# Mutating an antibody Fv against a plasmid stabilization system protein

A helical tryptophan is the most distinctive residue of this site, which mixes aromatic, aliphatic and charged side chains. The target is a plasmid stabilization system protein from Verrucomicrobiota, possibly a single domain of it. All structures and binding effects here were computed, and none was measured.

Target: MIRELLRSDYFAADFEIAYAWYWRTAGESIARRYLEAVIRSVESLQRIPGQGRPRYFSHPELADIRSWRVAPPFDAHLVFYRCSENAVLLFRLLHGRRNLPSRLLEPPSAD

Starting Fv: VH: QVQLVQSGAEVKKPGASVKVSCKAFGYTFTDSDIHWVRQAPGQGLEWVGWIDNDSGETNYAQKFQGRVTMTRDTSISTAYMELSRLRSDDTAVYYCARRRHYSPRLPIWGQGTMVTVSS VL: DIQMTQSPSSVSASVGDRVTIACRASESVGYFLNWYQQRPGKAPQLLIYATLVLGSGVPSRFSGSGSGTDFTLTINSLQPEDFATYYCQQAYTDSLTFGGGTKLEIK

Predicted structure:
């Protein structure tokens, strides 16, 4: 019924970078709410993987990607993922801005 | 590489004190907290407290209030935990673990320091 | 204080098996639940934080799920290095309360 959740090292790094940014700039309380919103959004994708928007990027490594907005008030952030009958693969977690295809292929701006 | 290296094993008598050190390598010491966690033989993990390496602020588990003191020396990137009025049930391995400020996790642990309290 | 209960306390399994370990909190911890692996004679190592986010370098065969009071660690296709003790830990409060542990043994 509920699909397996897989996630890339890049997704994990994206998440940690955003969590630290919210904590530093807006405080621990806001960072914790961001974390909860991300986790709730990911769990929703496990139940209903088709709800995300199909993305049609030209680069071959970005084929079959969907995006899903993090729950409000953090809906400027997008979960990029792929899905199959058996699994949801979380690929990236990025703030929605211009030039998404190149940013999707770049490594996270790690520490 | 990032690592924490702890002082060697200690054998103490009831009523004595022990001071365990935890030296940090490969990162900026003051951008982190150090948590102390102990594990009695054959038992689970028990949180003792934390120290903010920058400010020196501490937070101790209630069970250790009045017996534990956590300090640090930023000039040598070292945190310390001192436990006083030792009892036999304080026999445990004592671990230090790093939490980088603004991080939700404890990814880096020291190797542990065995403290044995016996008469 | 928030009490963490793990079950089972031990489990026997073979290489290649799928294993599920449960953790229950005495009150809601939201998604602030971590998992650690401890091999005999070694320090604990972080596996999962925030319920489902893998720690650095952790293989994808490890996964976590749950919220509130009920949480699960799943290991798909066990490897020889996975025979260890596993601990859950709440990070909802400033004090870090650990579960009692689950020992995973070779069948």
């Amino acid at each position: 019924m509920i699909r397996e959740l897989l996630r890339s090292d890049y997704f994990a790094a994206d998440f940690e970078i955003a969590y630290a940014w919210y904590w530093r700039t807006a405080g621990e309380s806001i960072a914790r709410r961001y974390l909860e919103a991300v986790i709730r959004s990911v769990e929703s994708l496990q139940r209903i993987p088709g709800q995300g928007r199909p993305r049609y990027f030209s680069h071959p490594e970005l084929a079959d990607i969907r995006s899903w907005r993090v729950a409000p008030p953090f809906d400027a952030h997008l979960v990029f993922y792929r899905c199959s009958e058996n699994a949801v693969l979380l690929f990236r977690l990025l703030h929605g801005r211009r030039n998404l295809p190149s940013r999707l292929l770049e490594p996270p701006s790690a520490d | 590489q990032v690592q924490l290296v702890q002082s060697g094993a200690e054998v103490k008598k009831p009523g004595a004190s022990v001071k365990v050190s935890c030296k940090a390598f490969g990162y900026t010491f003051t951008d982190s907290d150090i948590h102390w966690v102990r594990q009695a033989p054959g038992q689970g993990l028990e949180w003792v407290g934390w120290i903010d390496n920058d400010s020196g602020e501490t937070n101790y588990a209630q069970k250790f209030q009045g017996r534990v003191t956590m300090t640090r020396d930023t000039s040598i990137s070292t945190a310390y935990m001192e436990l006083s009025r030792l009892r036999s049930d304080d026999t445990a391995v004592y671990y230090c673990a790093r939490r980088r400020h603004y991080s939700p996790r404890l990814p880096i642990w020291g190797q542990g320091t065995m403290v044995t309290v016996s008469s | 204080d928030i009490q963490m209960t793990q079950s089972p306390s031990s489990v026997s399994a073979s290489v290649g098996d799928r294993v599920t370990i449960a953790c229950r909190a005495s009150e809601s911890v939201g998604y602030f639940l971590n998992w650690y692996q401890q091999r005999p004679g070694k320090a604990p190592q972080l596996l999962i934080y925030a319920t489902l986010v893998l720690g650095s370098g952790v293989p994808s065969r490890f996964s976590g799920s749950g919220s509130g009071t009920d949480f699960t660690l799943t290991i798909n296709s066990l490897q020889p290095e996975d025979f260890a003790t596993y601990y859950c830990q709440q990070a909802y409060t400033d004090s870090l309360t650990f579960g009692g542990g689950t020992k995973l043994e070779i069948k």

Numbering runs sequentially along each chain, without an antibody numbering scheme.

## Heavy-chain Tyr102→Trp

Heavy-chain Tyr102, in CDR-H3, lay against target Ala20, Trp23 and Arg24. With tryptophan there, predicted affinity fell sharply. No reliable pose emerged, perhaps because the larger ring did not fit.

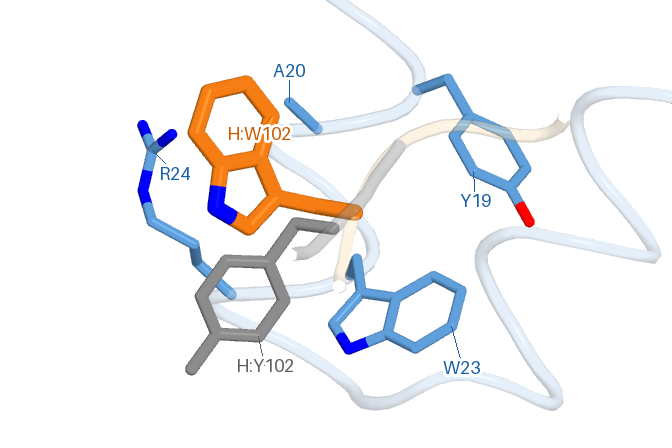
Heavy-chain Tyr102→Trp near target Ala20, Trp23 and Arg24, with the old side chain gray, the new one orange and target residues blue. Here and below, any dashes link polar atoms that lie close in one sampled model; some don't hold up in repeat predictions, and the text doesn't count them.

## Heavy-chain Arg105→Asn; light-chain Tyr31→Asp, Phe32→Gln and Leu54→Gln

Heavy-chain Arg105 formed a salt bridge with target Glu16. In CDR-L1, light-chain Tyr31 touched target Glu36, Ile39 and Arg40 and hydrogen-bonded to Glu43, while light-chain Phe32 met target Arg32, Leu35 and Glu36. Light-chain Leu54 rested on target Arg7.

This mutant was predicted to lose much of the starting affinity and could not be placed confidently. Losing two rings and a salt bridge may have been too much, though no single mutation can be blamed.

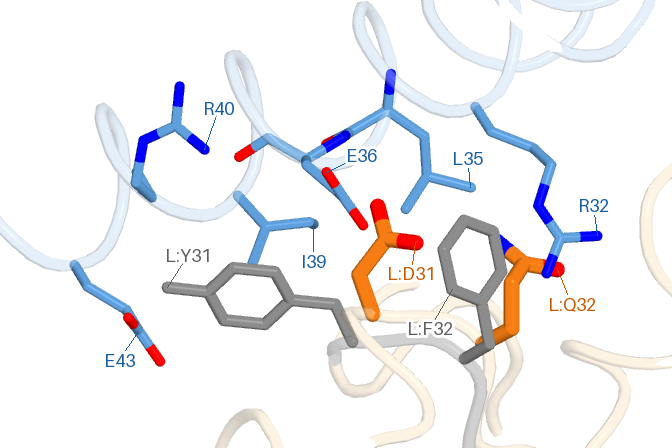
Light-chain Tyr31→Asp and Phe32→Gln, overlaid on the earlier pose, near target Arg32, Leu35, Glu36 and Glu43.

## Heavy-chain Arg99→Tyr and Tyr102→Glu; light-chain Tyr31→Met and Leu54→Gln

Heavy-chain Arg99 grazed target Trp23, which heavy-chain Tyr102 also contacted. Light-chain Tyr31 lay over target Ile39, and light-chain Leu54 against target Arg7. Together, the mutations greatly weakened modelled binding relative to the start. The pose was uncertain, so lost aromatic packing is only a plausible explanation.

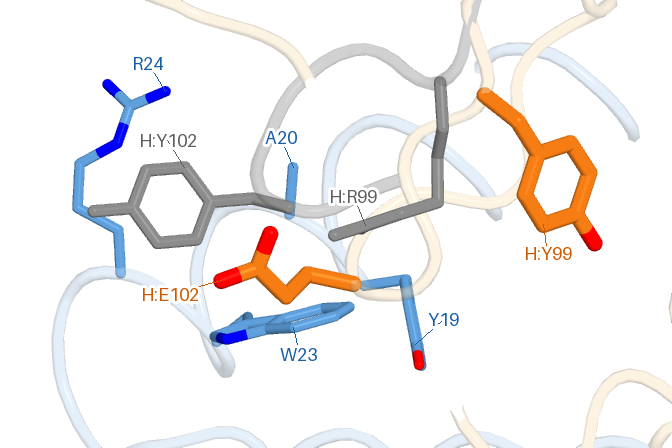
Heavy-chain Tyr102→Glu and Arg99→Tyr, overlaid on the earlier pose, near target Trp23 and Arg24.

## Light-chain Val53→Phe

Light-chain Val53, in CDR-L2, touched target Ala12 and Phe15. In the phenylalanine mutant, predicted binding was stronger than at the start, and the mutation was carried forward.

The ring contacted target Phe11, Phe15 and Ile39, probably filling a hydrophobic space that valine could not span. That apparently outweighed some packing lost by light-chain Tyr31 and Leu52.

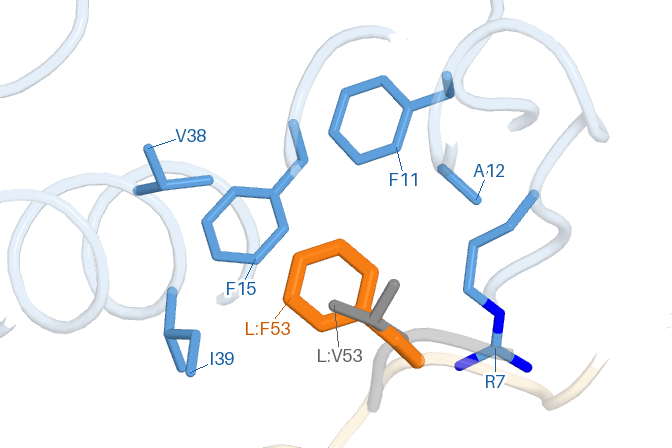
Light-chain Val53→Phe among target Phe11, Ala12, Phe15 and Ile39.

## Light-chain Phe32→Tyr

Light-chain Phe32 leaned on target Arg32 and Leu35. The tyrosine mutant was predicted to be comparable to the best design so far and was not kept.

Tyrosine preserved both contacts and added a hydrogen bond to target Tyr19, but light-chain Tyr31 lost its packing against target Arg40. Gain and loss may have cancelled.

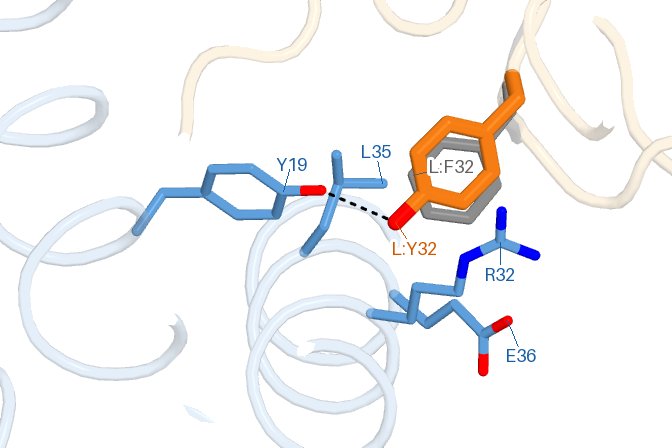
Light-chain Phe32→Tyr beside target Tyr19, Arg32 and Leu35.

## Light-chain Tyr49→Ala

Light-chain Tyr49, a framework residue, now touched target Glu16 and hydrogen-bonded to it. When it was cut back to alanine, computed affinity fell.

Alanine made no lasting contact, and light-chain Phe53 came away from target Ile39. The tyrosine may therefore also have supported the neighbouring loop.

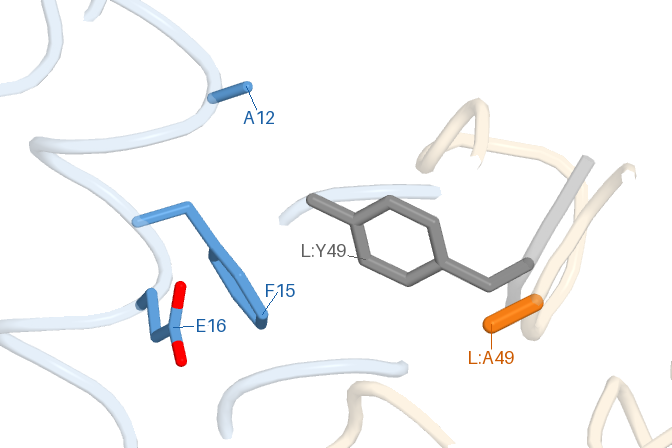
Light-chain Tyr49→Ala near target Ala12, Phe15 and Glu16.

## Light-chain Tyr31→Trp

Light-chain Tyr31 covered target Glu36, Ile39 and Arg40 and hydrogen-bonded to Glu43. The tryptophan mutant was predicted to lose a great deal of affinity.

It kept only target Glu36 and Ile39, and light-chain Phe53 lost its own contact with target Ile39. Tryptophan lacks the hydroxyl that likely served the hydrogen bond, and its bulk may have disturbed nearby packing.

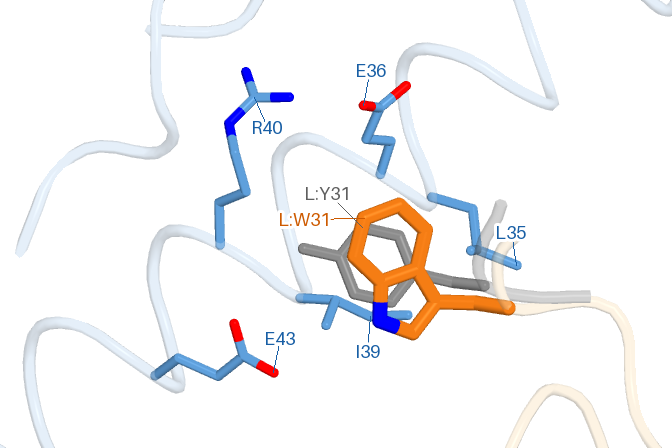
Light-chain Tyr31→Trp beside target Glu36, Ile39, Arg40 and Glu43.

## Heavy-chain Tyr102→Trp, Pro104→Ile and Arg105→Tyr; light-chain Tyr31→Thr

Heavy-chain Tyr102, Pro104 and Arg105 met the target around Trp23, Tyr19 and Glu16 respectively, while light-chain Tyr31 reached target Glu43. Replacing all four severely weakened predicted binding.

No dependable pose resulted. Heavy-chain Tyr102→Trp had done the same alone, so this says little about the other three.

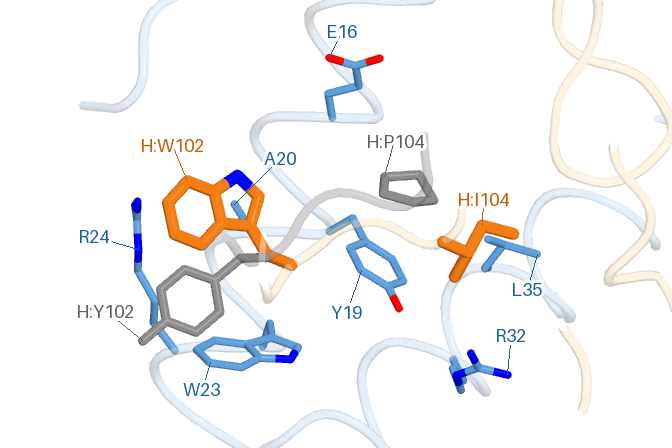
Heavy-chain Tyr102→Trp and Pro104→Ile near target Tyr19, Ala20, Trp23 and Arg24.

## Light-chain Leu52→Glu

Light-chain Leu52, in CDR-L2, sat against target Ile39 and made a backbone hydrogen bond to target Arg7. In the glutamate mutant, modelled binding was far weaker than in the best design so far.

The complex could not be modelled confidently. A likely reason is the cost of stripping water from a carboxylate against hydrophobic surface, with target Glu43 nearby to repel it.

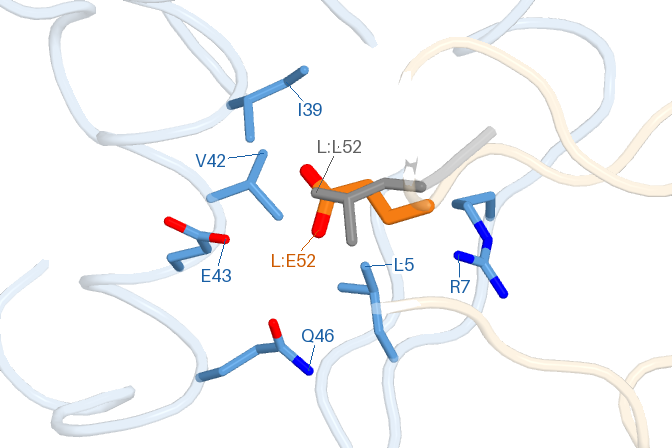
Light-chain Leu52→Glu, overlaid on the earlier pose, near target Leu5, Arg7, Ile39 and Glu43.

## Light-chain Tyr31→Asn

Light-chain Tyr31 spanned the target helix from Glu36 to Glu43. Asparagine gave a weaker predicted binder than the best design so far.

It touched only target Ile39, probably being too short to cover the helix or reach Glu43. A new backbone hydrogen bond between light-chain Phe62 and target Arg7 evidently did not compensate.

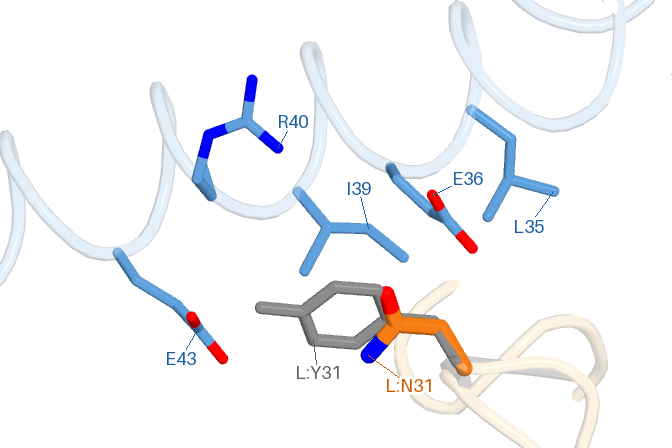
Light-chain Tyr31→Asn beside target Glu36, Ile39, Arg40 and Glu43.

## Light-chain Phe53→Ala

Light-chain Phe53 nestled among target Phe11, Phe15 and Ile39. With alanine in its place, expected affinity dropped steeply, and no trustworthy pose remained. The order of phenylalanine over valine over alanine suggests that filling this hydrophobic space mattered.

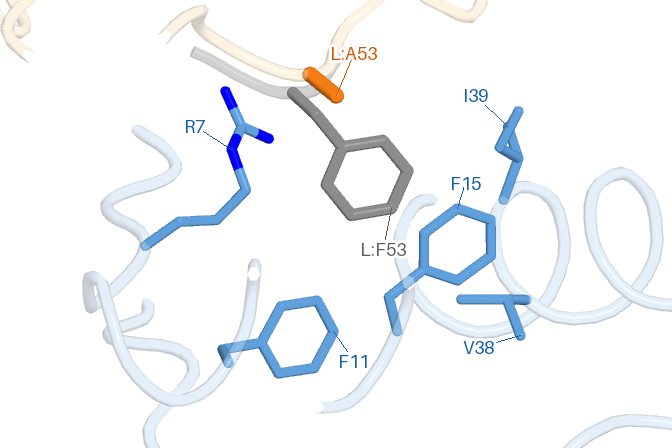
Light-chain Phe53→Ala among target Phe11, Phe15 and Ile39.

## Light-chain Gly30→Ser

Light-chain Gly30, in CDR-L1, only brushed target Glu36. The serine mutant was predicted to gain affinity and became the best design so far.

Serine hydrogen-bonded to that glutamate with no contacts lost elsewhere. Its small hydroxyl group seems to have reached the carboxylate without crowding the loop.

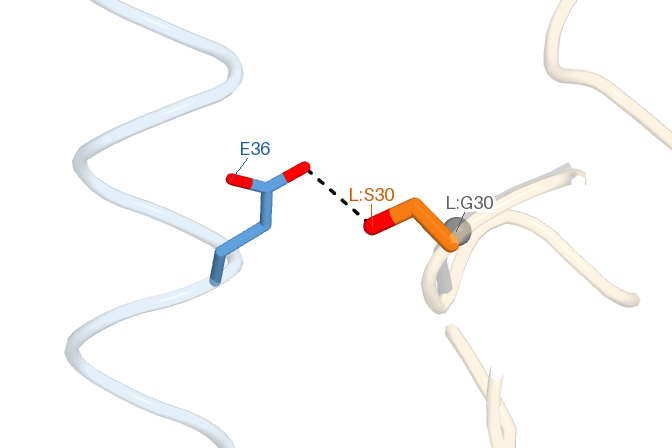
Light-chain Gly30→Ser beside target Glu36.

## Heavy-chain Arg105→Trp; light-chain Phe32→Tyr, Gly55→Gln and Ala91→Ser

Heavy-chain Arg105 held its salt bridge to target Glu16, and light-chain Phe32 touched target Arg32, Leu35 and Glu36. Light-chain Gly55 and Ala91 skimmed target Arg7 and Arg32 respectively. The combination improved predicted binding, and all four mutations were kept.

Heavy-chain Trp105 traded the salt bridge for packing against target Phe15 and Leu35. Light-chain Tyr32 touched target Tyr19, Arg32 and Leu35, hydrogen-bonding to the first. Light-chain Gln55 and Ser91 made little or no contact.

Elsewhere, light-chain Ser56, Ser60 and Tyr92 gained hydrogen bonds to target Asp9, Glu4 and Arg32 respectively, while light-chain Ala50 left target Leu35. Extra hydrophobic burial may have helped, but the credit belongs to the set, and light-chain Phe32→Tyr alone had been about neutral.

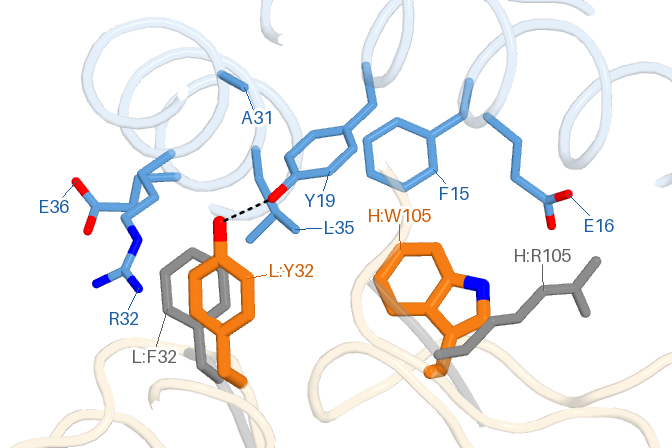
Light-chain Phe32→Tyr and heavy-chain Arg105→Trp near target Phe15, Glu16, Tyr19, Arg32 and Leu35.

## Light-chain Tyr31→Gln

Light-chain Tyr31 now touched target Leu35, Glu36, Ile39 and Arg40, still bonding to Glu43. With glutamine, computed binding was weaker than in the best design so far.

Only the contacts with target Leu35 and Ile39 survived, and packing shifted elsewhere. A flexible amide apparently could not replace a ring holding a hydroxyl at its far end.

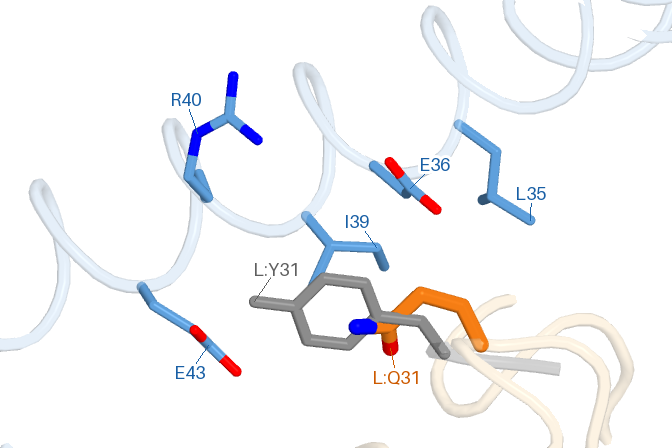
Light-chain Tyr31→Gln beside target Leu35, Glu36, Ile39 and Glu43.

## Light-chain Ser30→Arg

Light-chain Ser30 hydrogen-bonded to target Glu36. Arginine made a far weaker predicted binder than the best design so far.

It did form a salt bridge with that glutamate, and some other contacts appeared. However, heavy-chain Trp105 left target Phe15, and light-chain Tyr32 and Ser56 lost their hydrogen bonds to target Tyr19 and Asp9. Accommodating the long side chain may have shifted the wider interface.

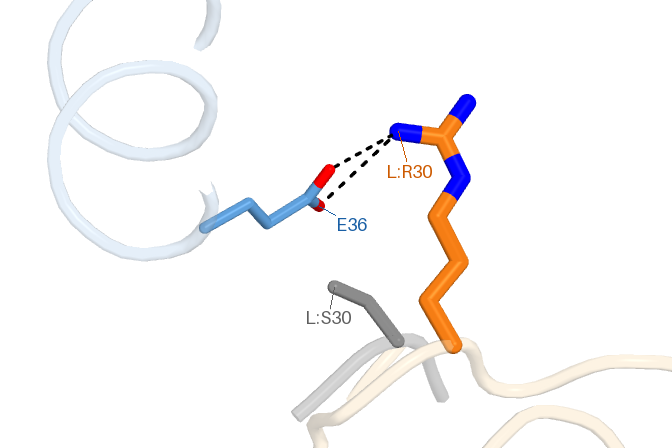
Light-chain Ser30→Arg beside target Glu36.

## Heavy-chain Tyr102→Val; light-chain Tyr49→Asp, Leu54→Gly and Ser56→Gly

Heavy-chain Tyr102 lay against target Ala20, Trp23 and Arg24, while light-chain Tyr49 by now only grazed target Arg7, Ala12 and Glu16. Light-chain Leu54 made a backbone hydrogen bond to target Arg7, and light-chain Ser56 bonded to target Asp9. With all four replaced, predicted affinity fell a long way.

Heavy-chain Val102 missed target Arg24, which now lay close to the like charge of heavy-chain Arg100. Light-chain Gly54 kept the backbone bond and light-chain Asp49 made scant contact, but the hydrogen bonds to target Asp9 and Tyr19 disappeared. Lost contacts, repulsion and a more flexible CDR-L2 could all have contributed.

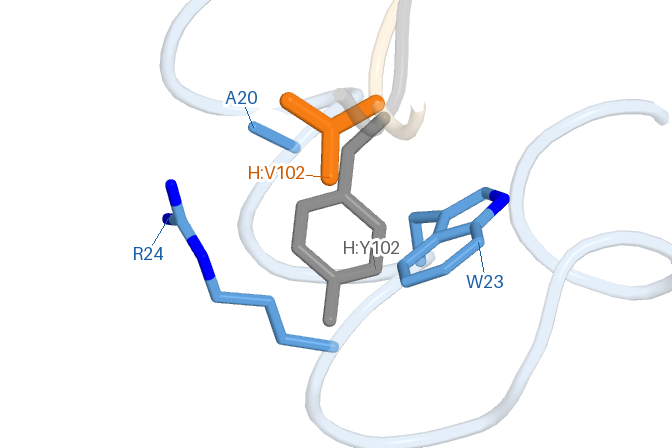
Heavy-chain Tyr102→Val near target Ala20, Trp23 and Arg24.

## The final design and what the target wants

The best design overall carried heavy-chain Arg105→Trp with light-chain Gly30→Ser, Phe32→Tyr, Val53→Phe, Gly55→Gln and Ala91→Ser. Its predicted binding was far better than the start's, and its interface was modelled with confidence.

Final Fv: VH: QVQLVQSGAEVKKPGASVKVSCKAFGYTFTDSDIHWVRQAPGQGLEWVGWIDNDSGETNYAQKFQGRVTMTRDTSISTAYMELSRLRSDDTAVYYCARRRHYSPWLPIWGQGTMVTVSS VL: DIQMTQSPSSVSASVGDRVTIACRASESVSYYLNWYQQRPGKAPQLLIYATLFLQSGVPSRFSGSGSGTDFTLTINSLQPEDFATYYCQQSYTDSLTFGGGTKLEIK

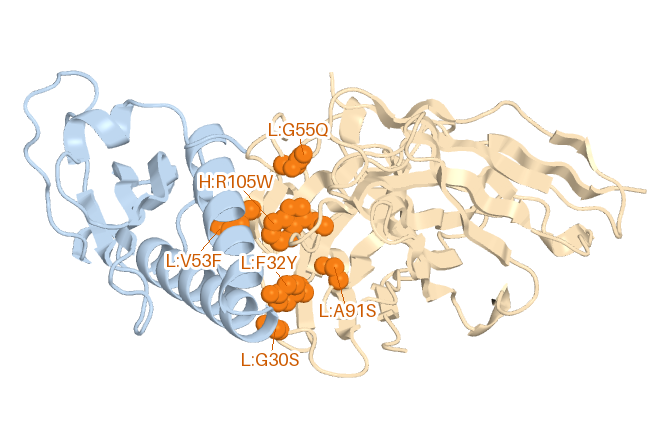
The final complex, with the target pale blue, the binder pale orange and side chains that differ from the start as orange spheres.

The predictions favored hydrophobic coverage of target Phe11, Phe15, Leu35 and Ile39, largely from the light chain. The clearest light-chain preferences were phenylalanine at 53, leucine over glutamate at 52, and tyrosine at 31, which both covered the helix and reached target Glu43. A small hydrogen-bond donor suited light-chain position 30, and either phenylalanine or tyrosine served at 32.

On the heavy chain, they favored Tyr102 against target Trp23 and Arg24. Heavy-chain Trp105 and the peripheral hydrogen bonds to target Glu4 and Asp9 were supported only as part of a combination.

The predictions argued against shrinking light-chain Phe53 or Tyr49, putting an acid at light-chain position 52, and enlarging light-chain Tyr31 or heavy-chain Tyr102 to tryptophan. They also disfavored amides at light-chain position 31 and arginine at 30, where a new salt bridge came with losses across the interface.